# Fitting an antibody to the strands and helices of an ABM domain

This site asks one binder to satisfy two kinds of chemistry. Its strands mix acidic and basic side chains, which need well-placed polar partners, while the neighbouring helices offer a largely nonpolar surface that calls for a close fit. The target is an ABM domain-containing protein from Actinomycetes, and the binder is an antibody Fv.

Target: MSYVLRAEWTIGEGHTDTVLKALAELGPLSRREPGNKIYQPYQAPDRPDVIHIFEVYEDESAFQAHIDSDHYQRLVIGTVAPLLVDRQRAVFHTLDL

Starting design: VH: DVQLQESGPSLVKPSQTLSLTCSVTGDSISSHRWSWIRKFPGNRLEYMGYVYDPRYKKYNPSLKSRISITRDTSKNQYYLDLNSVTTEDTATYYCANSGGEYWGQGTLVTVSA VL: DIVLTQSPATLSVTPGNSVSLSCRASQSIEGYLHWYQQKSHESPRLLIKATKFLMSGIPSRFSGSGSGTDFTLSINSVETEDFGMYFCQQLFEFPSTFGGGTKLEIK

All structures and outcomes here are computed, and no affinity has been measured. Numbering runs sequentially along each chain. Each step modifies the working design, the best so far, and is compared with it.

## The loops and the pockets between chains

Problem. What does heavy S30Y, in CDR-H1, do to the starting design?

Solution. Predicted affinity decreases. Serine only grazes target E13, whereas tyrosine packs against it. The added contact does not explain the loss, and serine stays.

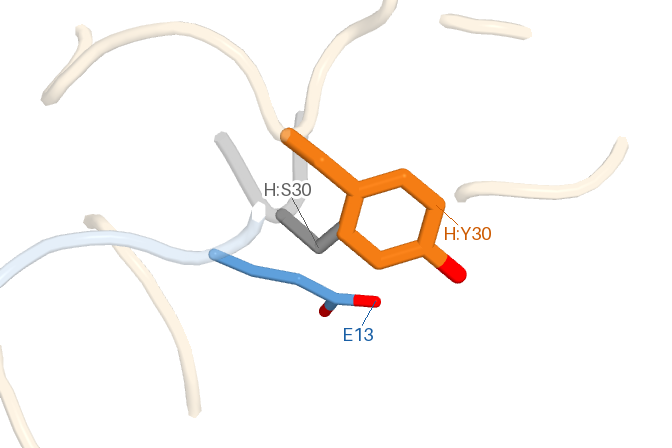
Heavy S30Y beside target E13, with the old side chain gray, the new one orange and target residues blue. Only one of the repeated predictions is pictured each time, with dashes for its possible hydrogen bonds; a bond that most other predictions lack is treated as absent in the text.

Problem. How do heavy R55K in CDR-H2 and light K52R in CDR-L2 fare together?

Solution. The pair comes out ahead in the prediction, and both are kept. Heavy R55 sits near the like charge of target R47, while lysine makes no steady target contact, which may ease repulsion. Light R52 preserves the salt bridge to target D70 but loses the hydrogen bond to Q73. Neither substitution can be credited alone.

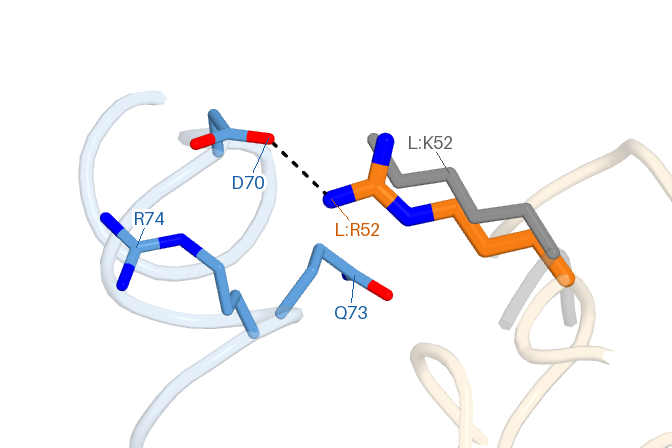
Light K52R with target D70, Q73 and R74.

Problem. What follows from light L91F in CDR-L3?

Solution. Predicted affinity increases, and F91 joins the working design. Leucine's backbone hydrogen bond to target R87 gives way to phenylalanine packing on target L84. The pose shifts: heavy H32 now packs on and hydrogen-bonds to target E13, while heavy S31 and R33 release target H15 and V85, respectively. The benefit may come from this whole rearrangement as much as from the new nonpolar contact.

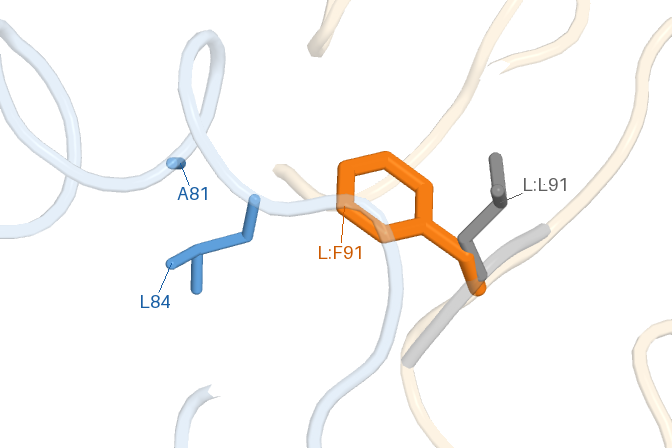
Light L91F near target A81 and L84, with the old binder laid onto the new pose.

## The helical face and the adjoining strands

Problem. What happens with light E30M in CDR-L1 and light R52P in CDR-L2?

Solution. This variant is far inferior by the score and is dropped. No reliable pose emerges. Light E30 had packed on target I67 and Y72, hydrogen-bonded to Y72 and formed a salt bridge with R89, and methionine cannot replace those polar bonds. Light R52 by now only brushes target I77 and G78, but proline could distort its loop. Either substitution may be responsible.

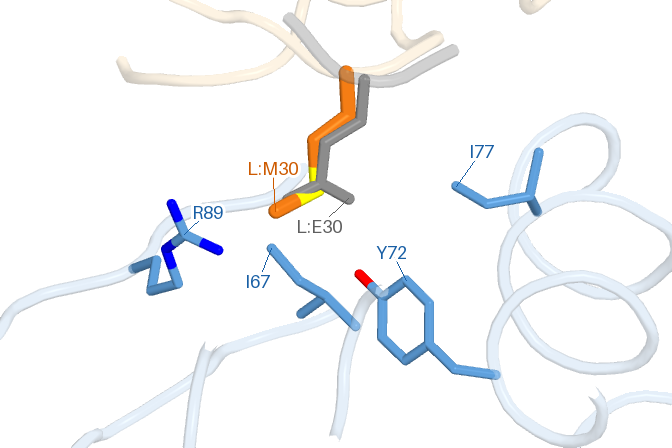
Light E30M with target I67, Y72, I77 and R89.

Problem. How does the combination of heavy S31D, heavy S98T and light F91W compare?

Solution. It falls far behind in the prediction, so none is kept. Heavy position 31 stops packing on target E13, perhaps because the two acids repel. Heavy T98, in CDR-H3, remains at the margin of target V85. Light W91 extends its packing from target L84 to D86 and R87, but heavy Y50 and K58 lose their hold on D86. The larger ring may be displacing useful partners.

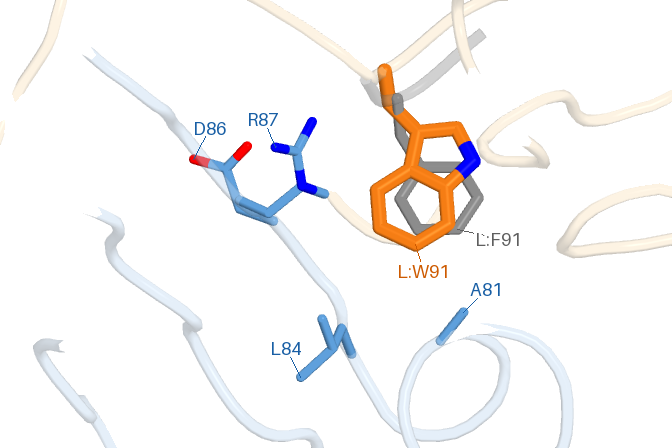
Light F91W with target A81, L84, D86 and R87.

Problem. What is the effect of heavy Y56F, heavy S98G and light G31A?

Solution. The trio is superior by the score and becomes the working design. Without its hydroxyl, heavy F56 loses hydrogen bonds to target E8 and T10, yet packs on E8, R47 and V50. Heavy K58 gains a salt bridge to that same E8, and heavy R33 packs on target V85 again. Light A31 adds a methyl group that packs on target I77, which glycine scarcely reached. Heavy G98, like serine, just skims target V85. Better packing and charge pairing are plausible causes, but the three contributions cannot be separated.

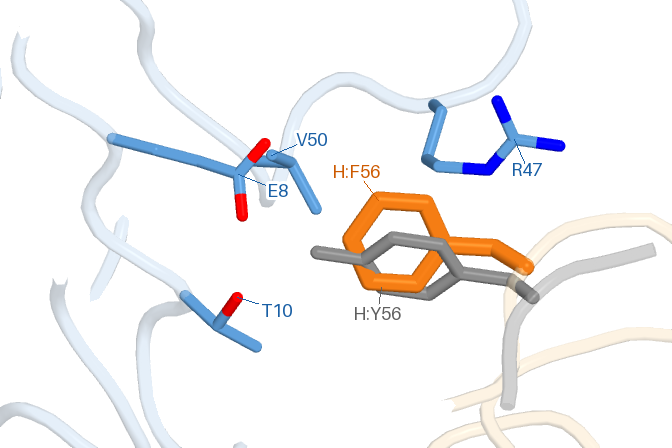
Heavy Y56F with target E8, T10, R47 and V50.

## Around target R87 and D86

Problem. Does light F92Y in CDR-L3 change the prediction?

Solution. Predicted affinity is essentially unchanged, and F92 stays. Both residues pack on target R87 and hydrogen-bond to it through their backbone. Tyrosine adds a hydrogen bond to target R89, possibly worth little because water competes for such groups.

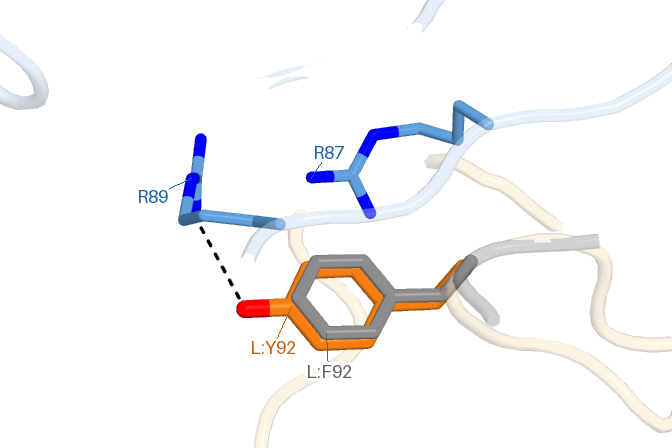
Light F92Y with target R87 and R89.

Problem. Where do light A50I in CDR-L2 and light F91E leave the design?

Solution. Predicted affinity decreases sharply, and both are discarded. Light A50 packs on target A81 and P82, whereas the bulkier isoleucine only grazes I77 and A81. Light E91 gains a backbone hydrogen bond to target R87, but puts a charge where phenylalanine had loosely touched target A81, L84, V85 and R87. The pose moves, and heavy H32 loses target E13. Crowding, an ill-placed charge or both may be at work.

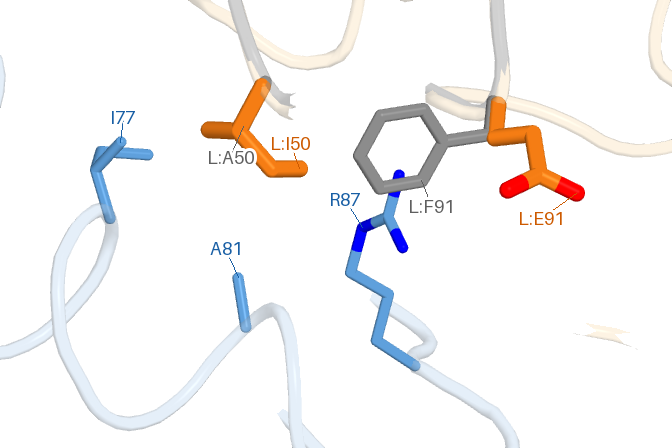
Light A50I and F91E near target I77, A81 and R87, with the old binder laid onto the new pose.

Problem. What comes of light Y32Q in CDR-L1?

Solution. It is far inferior by the score, so tyrosine remains. The ring packs on target I77, A81 and R87, spanning helix and strand, while glutamine reaches only A81. Light F92 also loses its backbone bond to target R87, and a new salt bridge from light E30 to R87 does not compensate. This lone substitution suggests that the broad ring is an anchor.

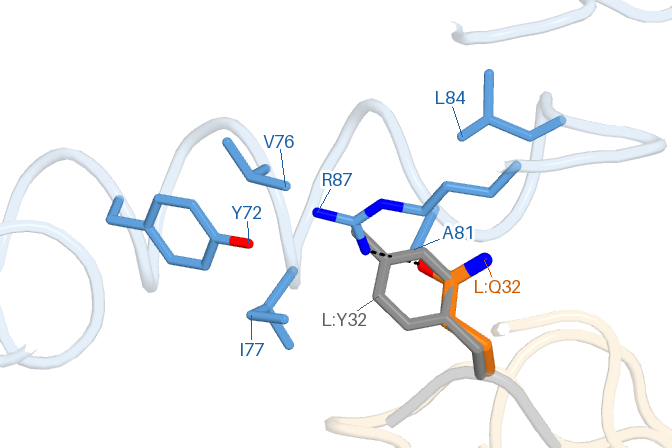
Light Y32Q with target residues including I77, A81 and R87.

Problem. How do heavy Y50R in CDR-H2, light A50S and light F92G perform?

Solution. They come out behind in the prediction and are not adopted. Heavy R50 trades tyrosine's packing and hydrogen bond with target D86 for a salt bridge. Light S50 still packs on target A81 and P82. Light G92 keeps the backbone bond to target R87 but has no ring to lay against it. Heavy R33, D53 and F56 lose contacts with target V85, R47 and V50, respectively. These losses apparently outweigh the gains, which include a salt bridge from light E30 to target R87.

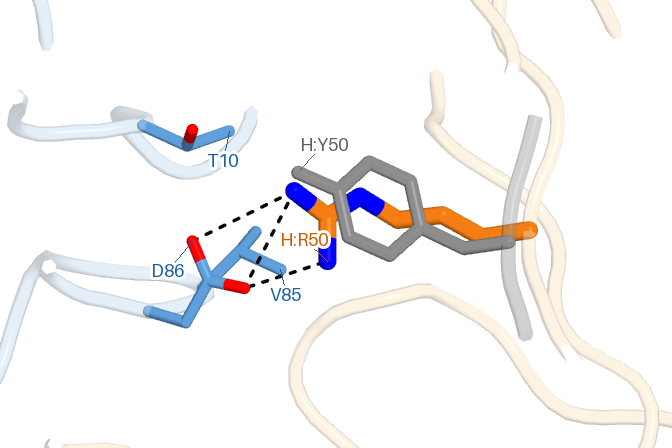
Heavy Y50R with target T10, V85 and D86.

Problem. What results from heavy K58N in CDR-H2 with light A50W?

Solution. Predicted affinity decreases greatly, and the pair is rejected. The complex has no dependable pose, so the explanation rests on the old contacts. Asparagine cannot reproduce the salt bridges from heavy K58 to target E8 and D86, and tryptophan may not fit where alanine meets target A81 and P82.

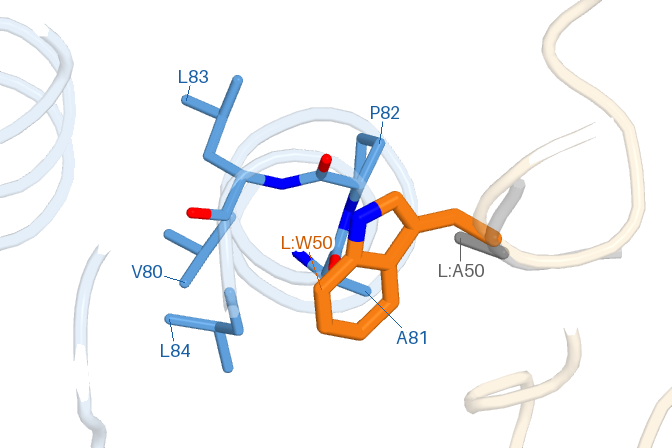
Light A50W near target A81, P82 and L84, with the variant laid onto the earlier design's pose.

Problem. What difference does light F94Y in CDR-L3 make?

Solution. The two designs are about level by the score, and F94 is retained. Either ring only brushes target D86 and Q88, so the hydroxyl probably has little to do.

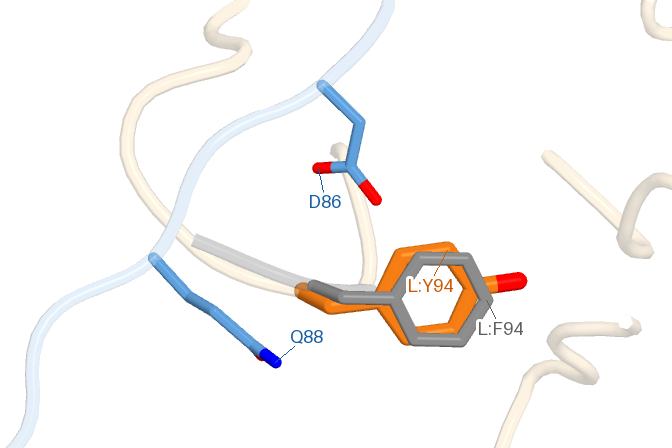
Light F94Y with target D86 and Q88.

## Charged and polar contacts across the site

Problem. What if heavy K58N is paired with light E30Q?

Solution. The variant lands far behind in the prediction and is set aside. Light Q30 keeps the hydrogen bond to target Y72 and packs on I67 and Y72, but loses the salt bridge to R89. Heavy N58 gives up both bridges to target E8 and D86 and merely grazes Q88. Heavy R33 picks up target D86 as heavy Y50 leaves it for Q88. The lost charges probably matter, though their separate shares are unknown.

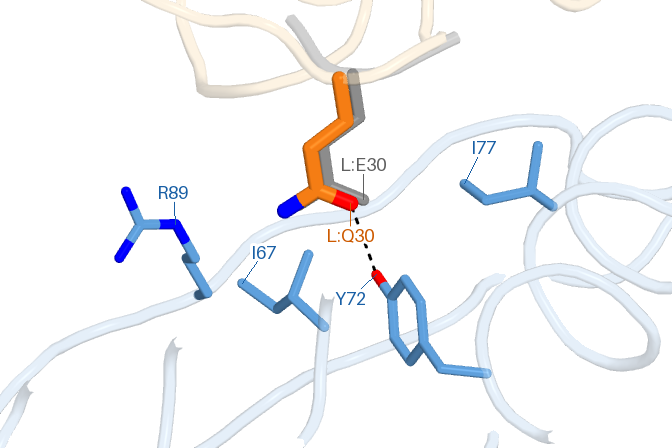
Light E30Q with target I67, Y72, I77 and R89.

Problem. How does light K49W, in the framework, fare alongside light R52S?

Solution. Predicted affinity decreases steeply, so neither carries forward. No trustworthy pose is found. Light K49 had packed on target P82 and hydrogen-bonded to its backbone, while light R52 had only skimmed target G78. Replacing the flexible lysine with a bulky ring is the likelier cause, but it is not tested alone.

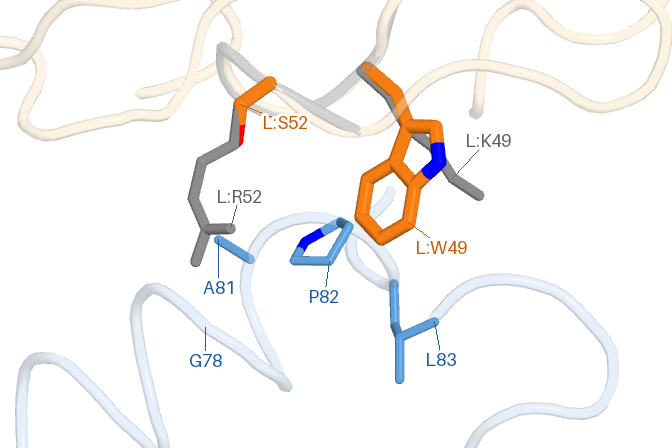
Light K49W and R52S near target G78, A81 and P82, with the variant laid onto the earlier design's pose.

Problem. What does heavy H32N in CDR-H1 do?

Solution. It roughly ties in the prediction, and histidine stays. Asparagine keeps the hydrogen bond to target E13 without the packing, suggesting that the ring is dispensable here.

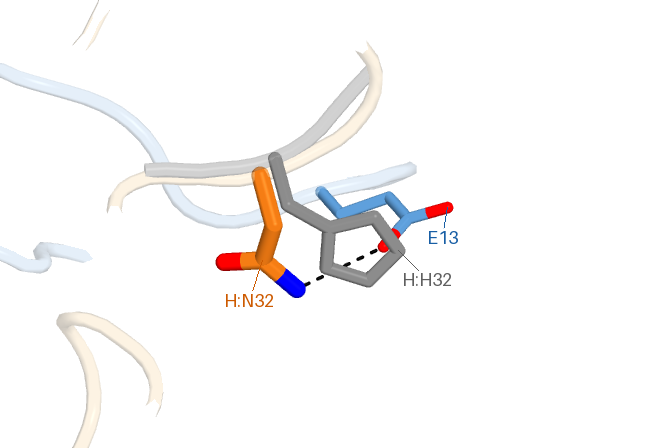
Heavy H32N with target E13.

Problem. How does heavy D27S, also in CDR-H1, compare?

Solution. Predicted affinity holds about steady, and aspartate is retained. Serine removes a like charge near target E13 and hardly touches that residue. Any repulsion there seems to be weak.

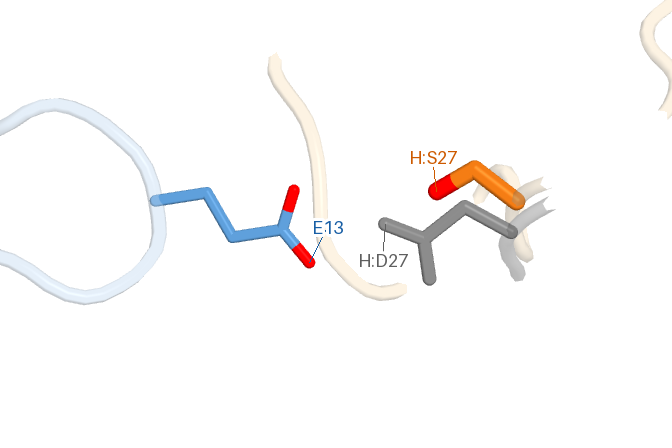
Heavy D27S with target E13.

## The assembled interface

The best design carries heavy R55K, Y56F and S98G with light G31A, K52R and L91F. It is far superior to the start by the score, and its interface is predicted with confidence.

Final design: VH: DVQLQESGPSLVKPSQTLSLTCSVTGDSISSHRWSWIRKFPGNRLEYMGYVYDPKFKKYNPSLKSRISITRDTSKNQYYLDLNSVTTEDTATYYCANGGGEYWGQGTLVTVSA VL: DIVLTQSPATLSVTPGNSVSLSCRASQSIEAYLHWYQQKSHESPRLLIKATRFLMSGIPSRFSGSGSGTDFTLSINSVETEDFGMYFCQQFFEFPSTFGGGTKLEIK

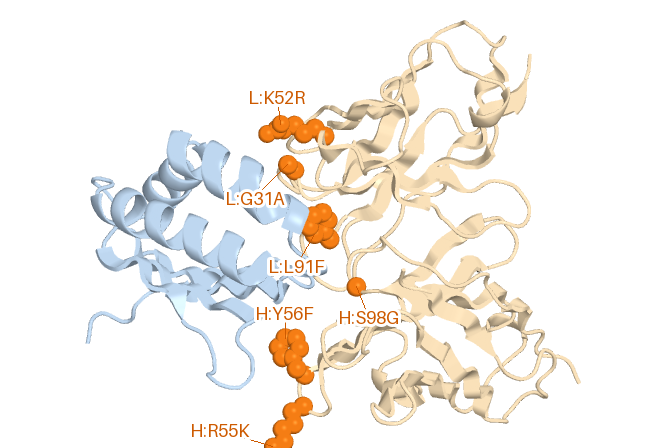
The final complex, with the target pale blue, the binder pale orange and side chains that differ from the start as orange spheres.

## What this target wants

On the helical side, the predictions favor an aromatic ring at light 32 across target I77, A81 and R87, the position with the clearest single-substitution evidence. Phenylalanine is preferred to leucine at light 91, and phenylalanine or tyrosine serves at light 92. Grouped substitutions point to small residues at light 31 and 50, against target I77 and A81/P82, and to lysine at light 49 for the backbone of target P82.

On the strands, the predictions favor matched charges supported by packing: light E30 for target R89, heavy K58 for target E8 and D86, heavy Y50 on target D86, and heavy F56 against target R47 and V50. At target E13, a hydrogen-bonding histidine or asparagine at heavy 32 appears sufficient.

The modelled results argue against removing the light 32 ring or placing tyrosine at heavy 30. More tentatively, they warn against neutralizing light 30 and heavy 58, adding bulk at light 49 or 50, and putting tryptophan or glutamate at light 91. An extra contact alone does not ensure higher predicted affinity, especially when established contacts are lost with it.